Scientist: What are we starting from? I have a nanobody and its target, the cell division protein SepF from the TACK group.

Target sequence: MRSESQKALYYVTSYSIKTEEDVRKVKEDVRNNFIVILRITPLLERGREITIKVINQIYEYVVSMGGDMARLGEDRIVLTPPGVRIWRDMGT

Starting nanobody: QVQLVESGGGLVQTGGSLRLSCAASGRTSSIYSMGWFRQAPGKEREFVSSISLSIGLIFYANSVKGRFTISRDNAKNTVYLQMNSLKAEDTAVYYCAANTRSPIGSEDDELYHYWGQGTQVTVSS

The predicted pose of the binder on its target:
């Protein structure tokens, strides 16, 4: 006997972002309650200015809907939907 | 309404290390990112490093990557620049800057509206 109540409240996904066109998918995933781990190396390889522009667009969207955003290691960021907060360790 | 105070500059031999500090006071909750810039005599001010206070992303100029490390102490509203393997070309006045408009910061010094007085770093052979 299988129960429909086994659906996850949140899903976690991970992928790379390379272009401004990828921002649409990122926004849609966060809106649909995905926690998104973005590898930003492909953006960084294109330059710092395009990386800053793209990440600012994502940040503004995530914050506007009540989500959270933080760096994860050297080349990733984590994005969360509303209801999920990122615990930050300021000691290191 | 934001004040920035640098410290930690000085004279050091090639290959040595220094740690710069930048303490922020005033309306510090409005700061999105902080950065370090430097200006050598007769040269334009150049980007060194930045850190987003909201998300933690860090950028370095290519000339310092691997040698310099930016970090923060959120409890003290302080950003640090650890400078290792110093070279003569690192000699400059180092400025701390704060940005209240762009969450990630920029290499463009015109984005930064608040600046410290600067601290001299001199690397001698």
């Amino acid at each position: 006997m299988r129960s429909e109540s086994q659906k996850a409240l949140y899903y976690v996904t991970s992928y790379s972002i390379k272009t401004e066109e990828d921002v649409r998918k990122v926004k849609e995933d966060v809106r649909n309650n995905f926690i998104v781990i973005l590898r930003i190396t492909p953006l960084l390889e294109r330059g710092r200015e395009i990386t800053i522009k793209v990440i600012n667009q994502i940040y503004e969207y995530v914050v506007s809907m009540g989500g959270d955003m933080a760096r994860l290691g050297e080349d990733r960021i984590v994005l969360t939907p509303p209801g999920v907060r990122i615990w930050r360790d300021m000691g290191t | 309404q934001v004040q920035l105070v640098e410290s930690g500059g000085g004279l050091v031999q090639t290959g040595g290390s220094l740690r710069l500090s930048c303490a922020a006071s005033g309306r510090t909750s409005s700061i999105y990112s902080m950065g370090w810039f430097r200006q050598a005599p007769g040269k334009e001010r150049e980007f060194v490093s930045s850190i987003s206070l909201s998300i933690g992303l860090i950028f370095y100029a290519n000339s310092v990557k691997g040698r310099f490390t930016i970090s923060r102490d959120n409890a003290k509203n302080t950003v640090y620049l650890q400078m290792n393997s110093l070279k003569a070309e690192d000699t400059a006045v180092y400025y701390c800057a704060a940005n209240t408009r762009s969450p990630i910061g920029s290499e463009d010094d015109e984005l930064y509206h608040y600046w410290g007085q600067g601290t001299q770093v001199t690397v001698s052979s």

Colleague: The structures are models, and every effect on binding is a computed estimate, untested by experiment. Numbering runs sequentially along each chain, with no antibody scheme.

In the binder's CDR2, Ile55 and Gly56 form backbone hydrogen bonds to Arg71 on a target strand, while Leu57 and Phe59 cover a largely hydrophobic patch. CDR3 lies along a target helix, with binder Ile104 against target Ile52, Ile55 and Asn56, and binder Glu107 in a salt bridge with target Arg48. This is our initial working design.

Scientist: How does p.Leu57Phe/p.Ser102Asp/p.Glu107Gln stack up against it on binding?

Colleague: Behind it, in the predictions, so the start stays. Binder Leu57 originally rests on target Ile55, Arg71 and Ile77, and binder Ser102 hydrogen-bonds to target Asn56. The mutations enlarge the leucine, put a charge in place of the serine and remove the charge facing target Arg48. The variant cannot be placed reliably, and no single mutation can be blamed.

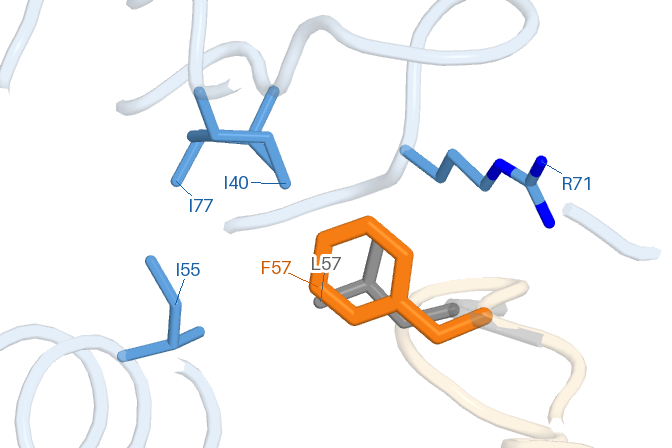
Binder p.Leu57Phe, with the old side chain gray, the new one orange, and target Ile40, Ile55, Arg71 and Ile77 blue. These views use one predicted model apiece and draw its polar contacts as dashes; a bond that most other predictions lack is treated as absent in the text.

Scientist: Does p.Ser54Arg tend to improve or spoil binding?

Colleague: It is predicted to improve it, and joins the working design. This CDR2 position leans on target Tyr59 with either residue. Arginine's longer side chain may offer the ring more surface, but the contacts don't really explain the gain, and binder Ile104 even loses its backbone hydrogen bond to target Asn56.

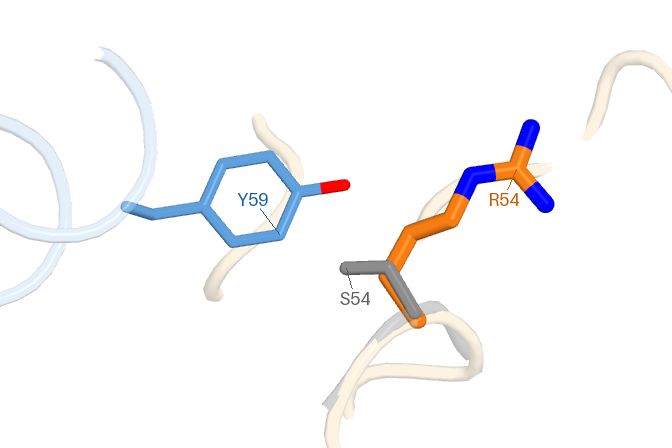
Binder p.Ser54Arg beside target Tyr59.

Scientist: Would p.Phe59Met make a stronger or a weaker candidate?

Colleague: Far weaker, by prediction, so phenylalanine stays. Its ring reaches from CDR2 to target Leu44, Arg48, Thr51 and Ile52, whereas the methionine variant has no dependable binding position. Both residues are hydrophobic, so I infer that this patch also needs the broad, rigid shape of a ring.

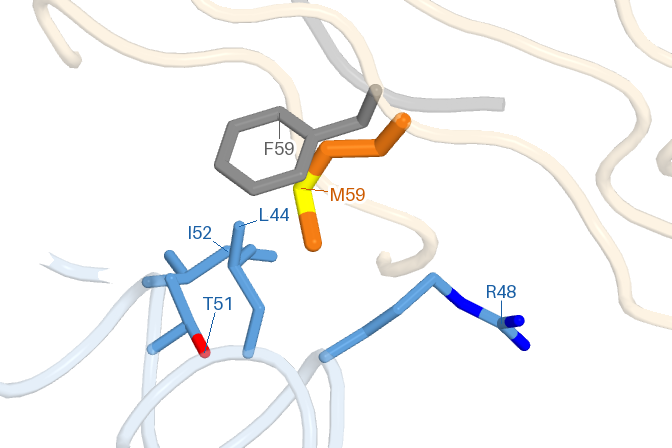
Binder p.Phe59Met with target Leu44, Arg48, Thr51 and Ile52.

Scientist: With p.Ile55Val in the binder, is binding tightened or loosened?

Colleague: Tightened, as modelled, and valine is carried forward. Though a carbon smaller, it keeps the packing against target Tyr59, Met69 and Ala70 and the backbone pairing with Arg71. Elsewhere, binder Phe47 meets target Arg48, binder Ile104 regains its bond to target Asn56, and binder Leu57 leaves target Ile40. The benefit may come from the interface settling differently.

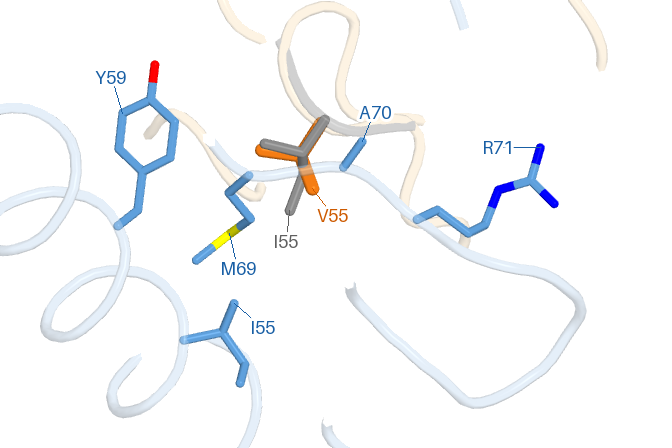
Binder p.Ile55Val among target Ile55, Tyr59, Met69, Ala70 and Arg71.

Scientist: What is the net effect of p.Ser106Asp?

Colleague: Essentially none is predicted, so serine stays. Either residue at this CDR3 position only grazes target Ile52, and the added charge finds no partner. Binder Ile104 stops packing against that same isoleucine, at no evident cost.

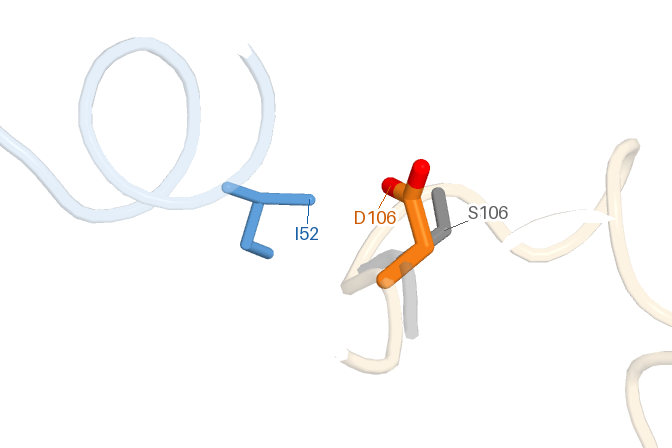
Binder p.Ser106Asp near target Ile52.

Scientist: Is p.Tyr32His/p.Glu107Asp worth pursuing?

Colleague: Yes, it is expected to bind better, and both mutations enter the working design. Binder position 32, in CDR1, has no lasting target contact before or after. In CDR3, the shorter Asp107 keeps the salt bridge to target Arg48 and packs against it, giving up glutamate's hydrogen bond to the backbone of target Glu49. Binder Ile104 gains target Tyr59, while binder Ser102 loses its bond to target Asn56. The shorter acid may fit more snugly, but this trial cannot separate the mutations.

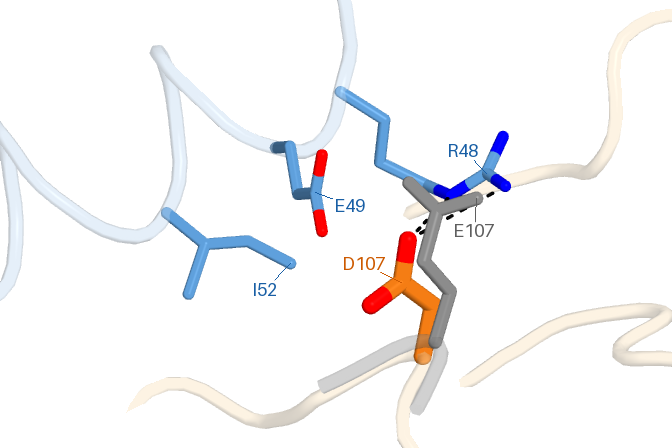
Binder p.Glu107Asp with target Arg48, Glu49 and Ile52.

Scientist: How does p.Gly105Ser compare with the working design?

Colleague: It falls behind in predicted binding, so glycine remains. Both residues merely brush target Ile52. Binder Arg54 gains a salt bridge to target Asp68 but also comes against the like-charged target Arg88. The contacts give no clear cause; perhaps CDR3 needs glycine's backbone freedom here.

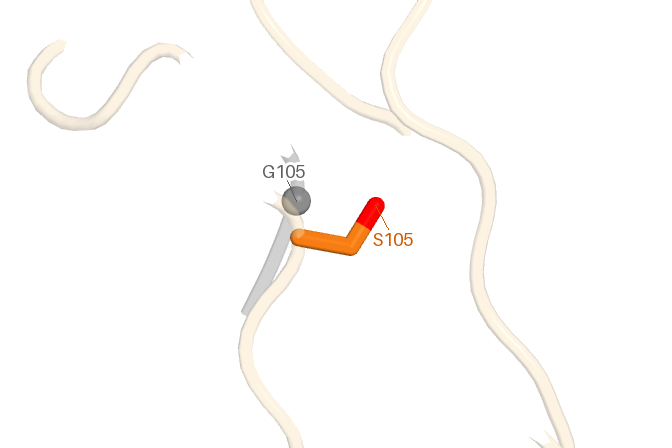
Binder p.Gly105Ser, with no target residue close enough to draw.

Scientist: Could you tell me whether p.Pro103Leu helps or harms binding?

Colleague: It seems to do neither in the models, and proline stays. This CDR3 position trades target Tyr59 for Asn56. Binder His32 picks up that tyrosine and binder Arg54 pairs with target Asp68, but binder Ile104 loses its packing against target Ile52 and Asn56. The gains and losses plausibly cancel.

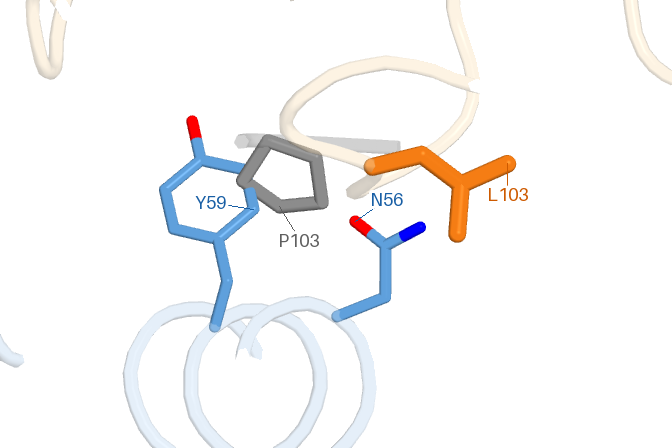
Binder p.Pro103Leu with target Asn56 and Tyr59, the old binder laid onto the new pose.

Scientist: Would p.Gly56Asp be a stronger or a weaker candidate?

Colleague: Much weaker, the predictions say, so it is dropped. Yet aspartate keeps the backbone hydrogen bond to target Arg71 and adds packing and a salt bridge with it, so the contacts don't account for the loss. Glycine can adopt backbone angles that strain other residues, and CDR2 may depend on that. An attractive charge pair need not repay such a cost.

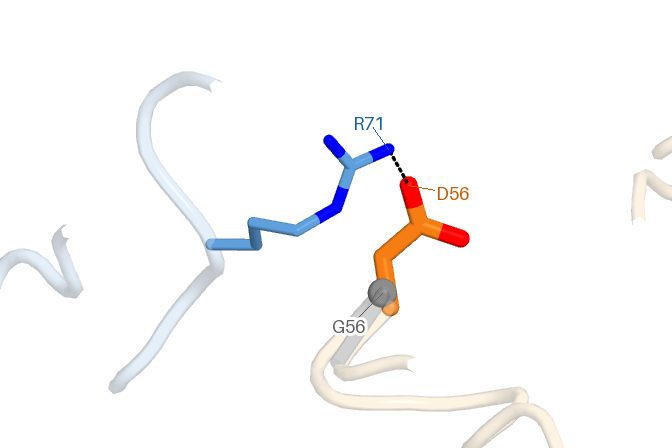
Binder p.Gly56Asp beside target Arg71.

Scientist: Does p.Thr100Val/p.Pro103Leu tighten or loosen binding?

Colleague: It loosens it, as computed, and neither is kept. Binder position 100 makes no stable target contact either way. Binder position 103 again moves from target Tyr59 to Asn56, and its neighbour Ile104 again loses packing. Since the leucine alone is neutral, the valine or the combination is suspect, perhaps because removing threonine's hydroxyl disturbs CDR3's shape.

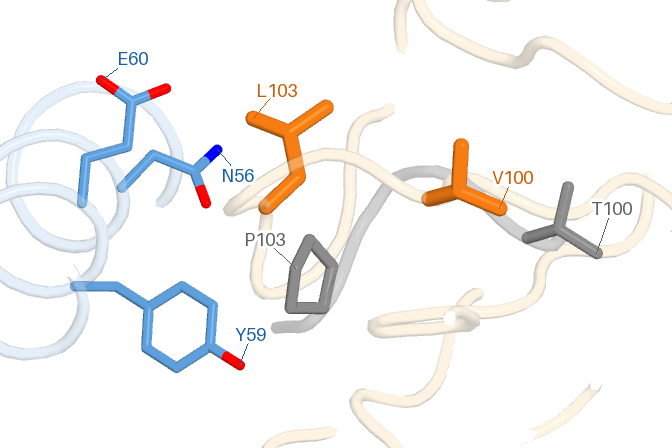
Binder p.Thr100Val/p.Pro103Leu with target Asn56, Tyr59 and Glu60.

Scientist: What does p.Arg54Tyr/p.Gly56Glu/p.Pro103Val do to binding overall?

Colleague: It brings a large predicted loss, leaving the working design unchanged. Binder Tyr54 preserves a backbone hydrogen bond to target Arg88, and binder Val103 exchanges target Tyr59 for Asn56 and Glu60. Binder Glu56 hardly reaches target Arg71, losing glycine's backbone bond. That fits a need for glycine, although the other mutations may contribute.

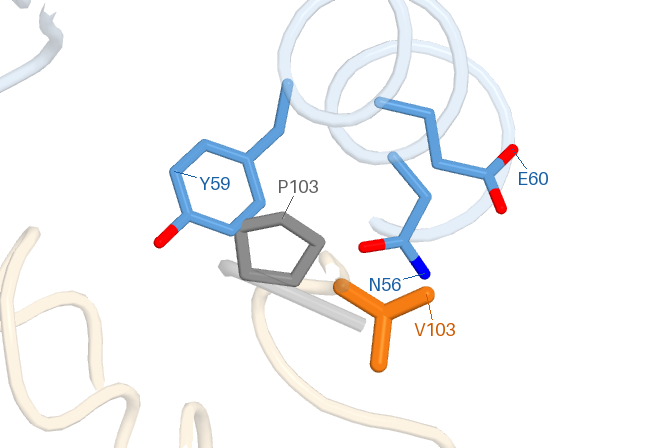
Binder p.Pro103Val with target Asn56, Tyr59 and Glu60, the old binder laid onto the new pose.

Scientist: Is p.Val55Arg worth pursuing for binding?

Colleague: No, it is predicted to bind far worse, so valine stays. Valine nestles against target Tyr59 and Met69 while its backbone pairs with target Arg71. With arginine, no trustworthy arrangement emerges. A long, charged side chain probably suits this compact hydrophobic site poorly.

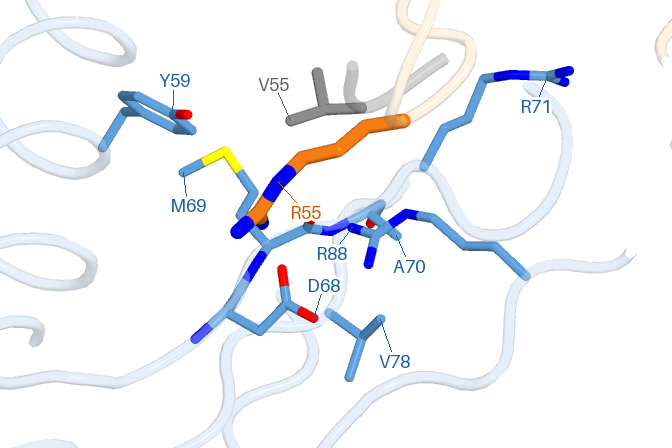
Binder p.Val55Arg laid onto the earlier design's pose, with target residues including Tyr59, Met69, Ala70 and Arg71.

Scientist: Where does p.Arg54Gln/p.Gly56Trp/p.Leu57Trp stand against the working design?

Colleague: Far behind it in predicted binding, so none of these is kept. In the working design, binder Arg54 and Gly56 make backbone hydrogen bonds to target Arg88 and Arg71 respectively, and binder Leu57 lies against target Ile77. The variant finds no convincing place on the target. Adjacent tryptophans may be too bulky where CDR2 meets the target strand, and the glycine is again gone, but the loss cannot be assigned to any one mutation.

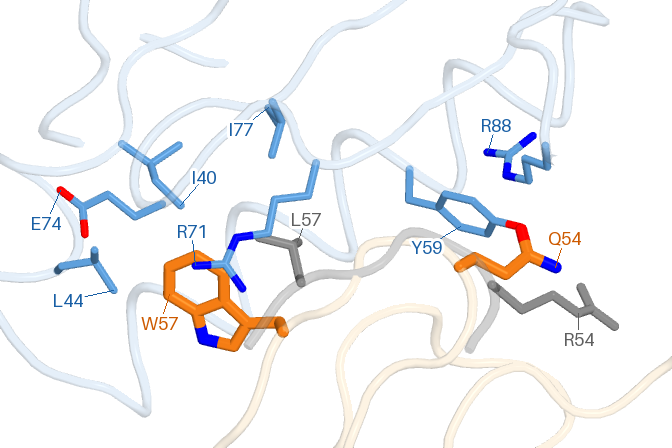
Binder p.Arg54Gln/p.Leu57Trp with target residues including Tyr59, Arg71, Ile77 and Arg88.

Scientist: Does the reversal, p.Val55Ile, tend to improve or spoil binding?

Colleague: It seems to do neither in the predictions, so valine remains. Isoleucine makes the same contacts with target Tyr59, Met69 and Arg71, though binder Leu57 loses target Ile77. Valine's earlier advantage apparently depends on the surrounding sequence, and either branched hydrophobic residue now serves.

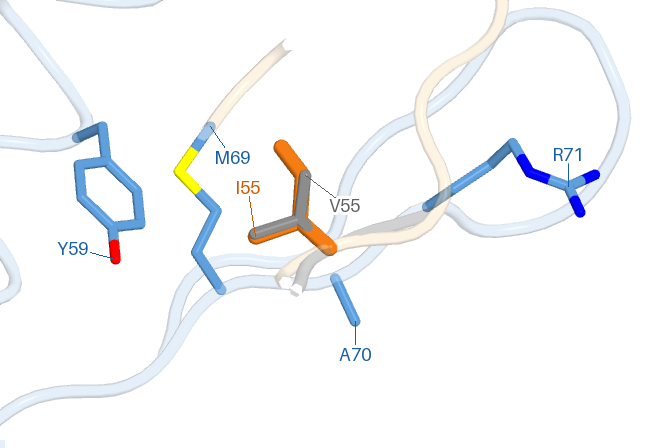
Binder p.Val55Ile with target Tyr59, Met69, Ala70 and Arg71.

Scientist: Would p.Ser102Pro/p.Pro103Leu/p.Ile104Val be a stronger or a weaker candidate?

Colleague: Stronger, by prediction, and all three CDR3 mutations join the working design. Where binder Ser102 has no lasting contact, proline lies against Tyr59, Glu60 and Val63 on the target helix. Binder position 103 shifts from target Tyr59 to Asn56. The smaller binder Val104 keeps target Ile55 and Tyr59, lets go of Ile52, and swaps packing against Asn56 for a backbone hydrogen bond to it. Binder His32 also bonds to and rests on target Tyr59, and binder Arg54 forms a salt bridge with target Asp68.

Those last contacts also appear with the leucine alone, which brings no gain. The benefit therefore probably needs the proline, the valine or the combination, perhaps because the reshaped loop covers more of the helix.

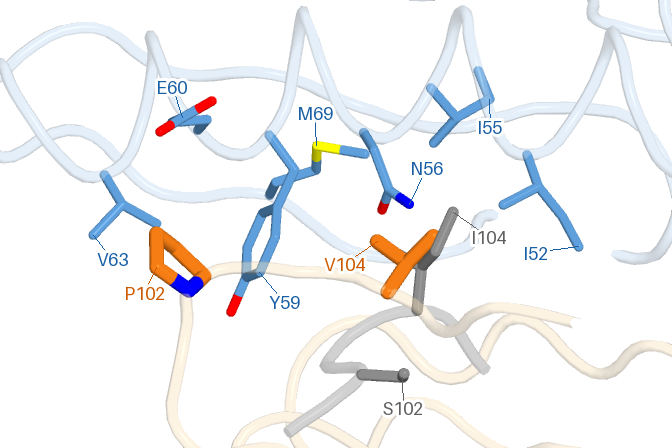
Binder p.Ser102Pro/p.Ile104Val with target residues including Ile55, Asn56, Tyr59, Glu60 and Val63.

Scientist: What is the net effect on binding of p.Arg101Thr?

Colleague: The models show no net effect, so arginine stays. Neither residue at this CDR3 position engages the target consistently, which may be why losing the length and positive charge matters so little.

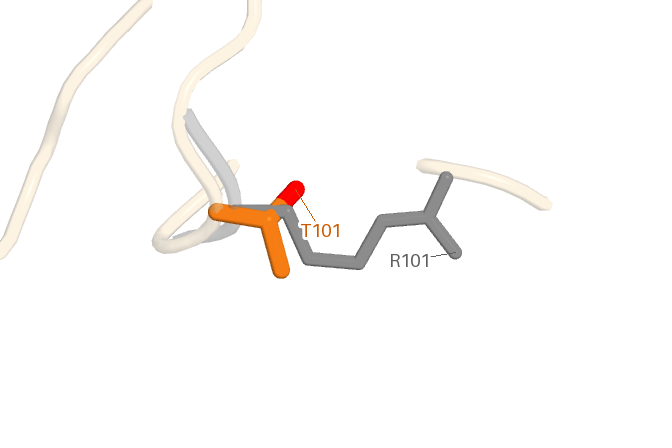
Binder p.Arg101Thr, with no target residue near enough to show.

Scientist: Is p.Pro102Trp worth pursuing?

Colleague: No, it is expected to bind worse, and proline is retained. Tryptophan still covers target Tyr59, Glu60 and Val63 and even reaches Ser64, so the contacts don't explain the decline. Proline's ring may hold CDR3 in a useful shape, something extra surface does not replace.

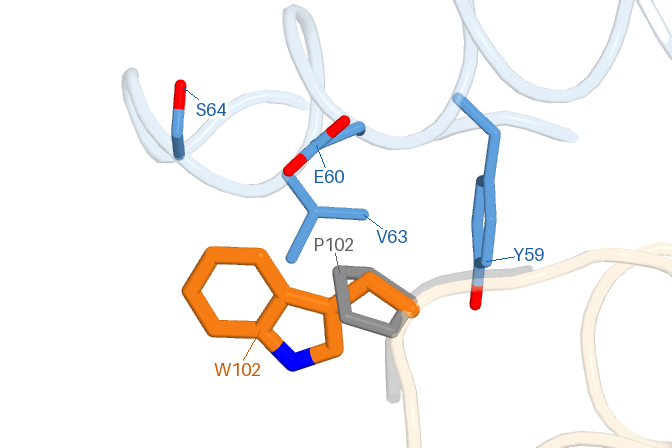
Binder p.Pro102Trp with target Tyr59, Glu60, Val63 and Ser64.

Scientist: How does p.Ser106Ile stack up on binding?

Colleague: Behind the working design, as computed, so serine stays. Serine skims target Ile52, while isoleucine makes no stable contact, and binder Pro102 comes away from target Tyr59, Glu60 and Val63. Since aspartate is tolerated here in an earlier design, the trouble may be isoleucine's branched, hydrophobic bulk reshaping the loop.

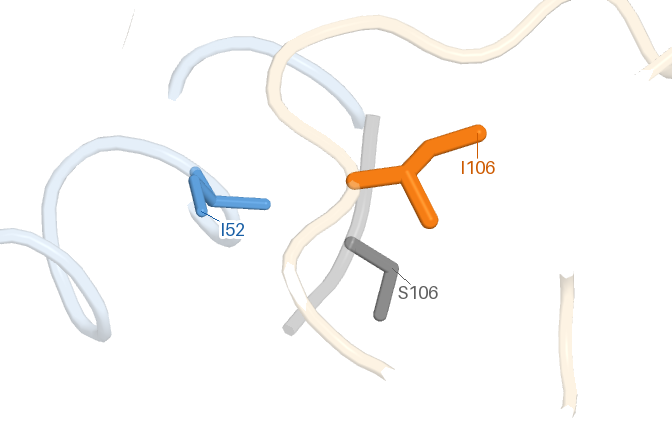
Binder p.Ser106Ile near target Ile52.

Scientist: Does p.His113Asp tend to help or harm binding?

Colleague: Neither, in the predictions, so histidine remains. This CDR3 position has no persistent target contact with either residue. Binder His32 gains packing against target Val63, without an evident benefit.

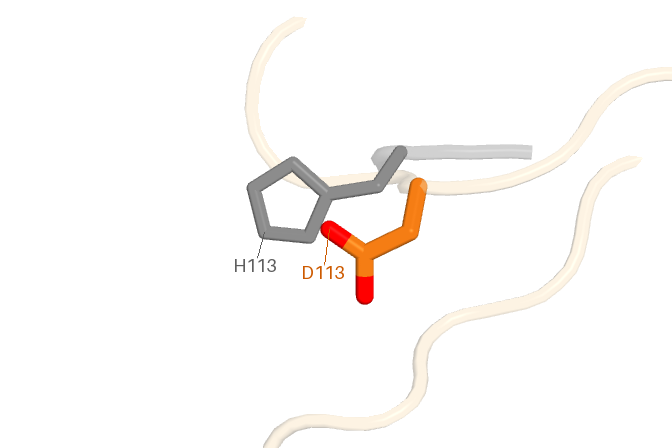
Binder p.His113Asp, with no target residue close enough to draw.

Scientist: Which design comes out best overall?

Colleague: The one carrying p.Tyr32His/p.Ser54Arg/p.Ile55Val/p.Ser102Pro/p.Pro103Leu/p.Ile104Val/p.Glu107Asp. It is predicted to bind far better than the start, and its interface is modelled with confidence.

Final nanobody: QVQLVESGGGLVQTGGSLRLSCAASGRTSSIHSMGWFRQAPGKEREFVSSISLRVGLIFYANSVKGRFTISRDNAKNTVYLQMNSLKAEDTAVYYCAANTRPLVGSDDDELYHYWGQGTQVTVSS

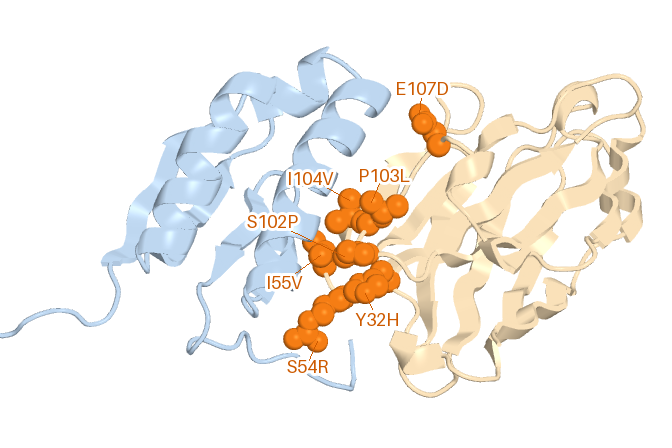
The whole final complex, with the target pale blue, the binder pale orange and the side chains that differ from the start as orange spheres.

Scientist: So what does this target want from a binder?

Colleague: The predictions favor a CDR2 whose backbone pairs with target Arg71. That goes with valine or isoleucine at binder position 55, against target Tyr59 and Met69, and glycine at 56. They also favor phenylalanine at binder position 59, over target Arg48, Thr51 and Ile52, and arginine at 54, which ends up paired with target Asp68. Binder Leu57 covers target Ile77; aromatic replacements appear only in losing combinations, so their own effect is unknown.

Along the target helix, they favor a CDR3 with Pro102, Leu103 and Val104 taken together, followed by Gly105, with backbone hydrogen bonds to target Asn56. An acid at binder position 107 pairs with target Arg48, and binder His32 meets target Tyr59, though neither is tested alone.

They argue against a long, charged residue at binder position 55, methionine at 59, tryptophan at 102, isoleucine at 106, and replacing the glycine at 56 or 105, even when the new side chain offers a salt bridge.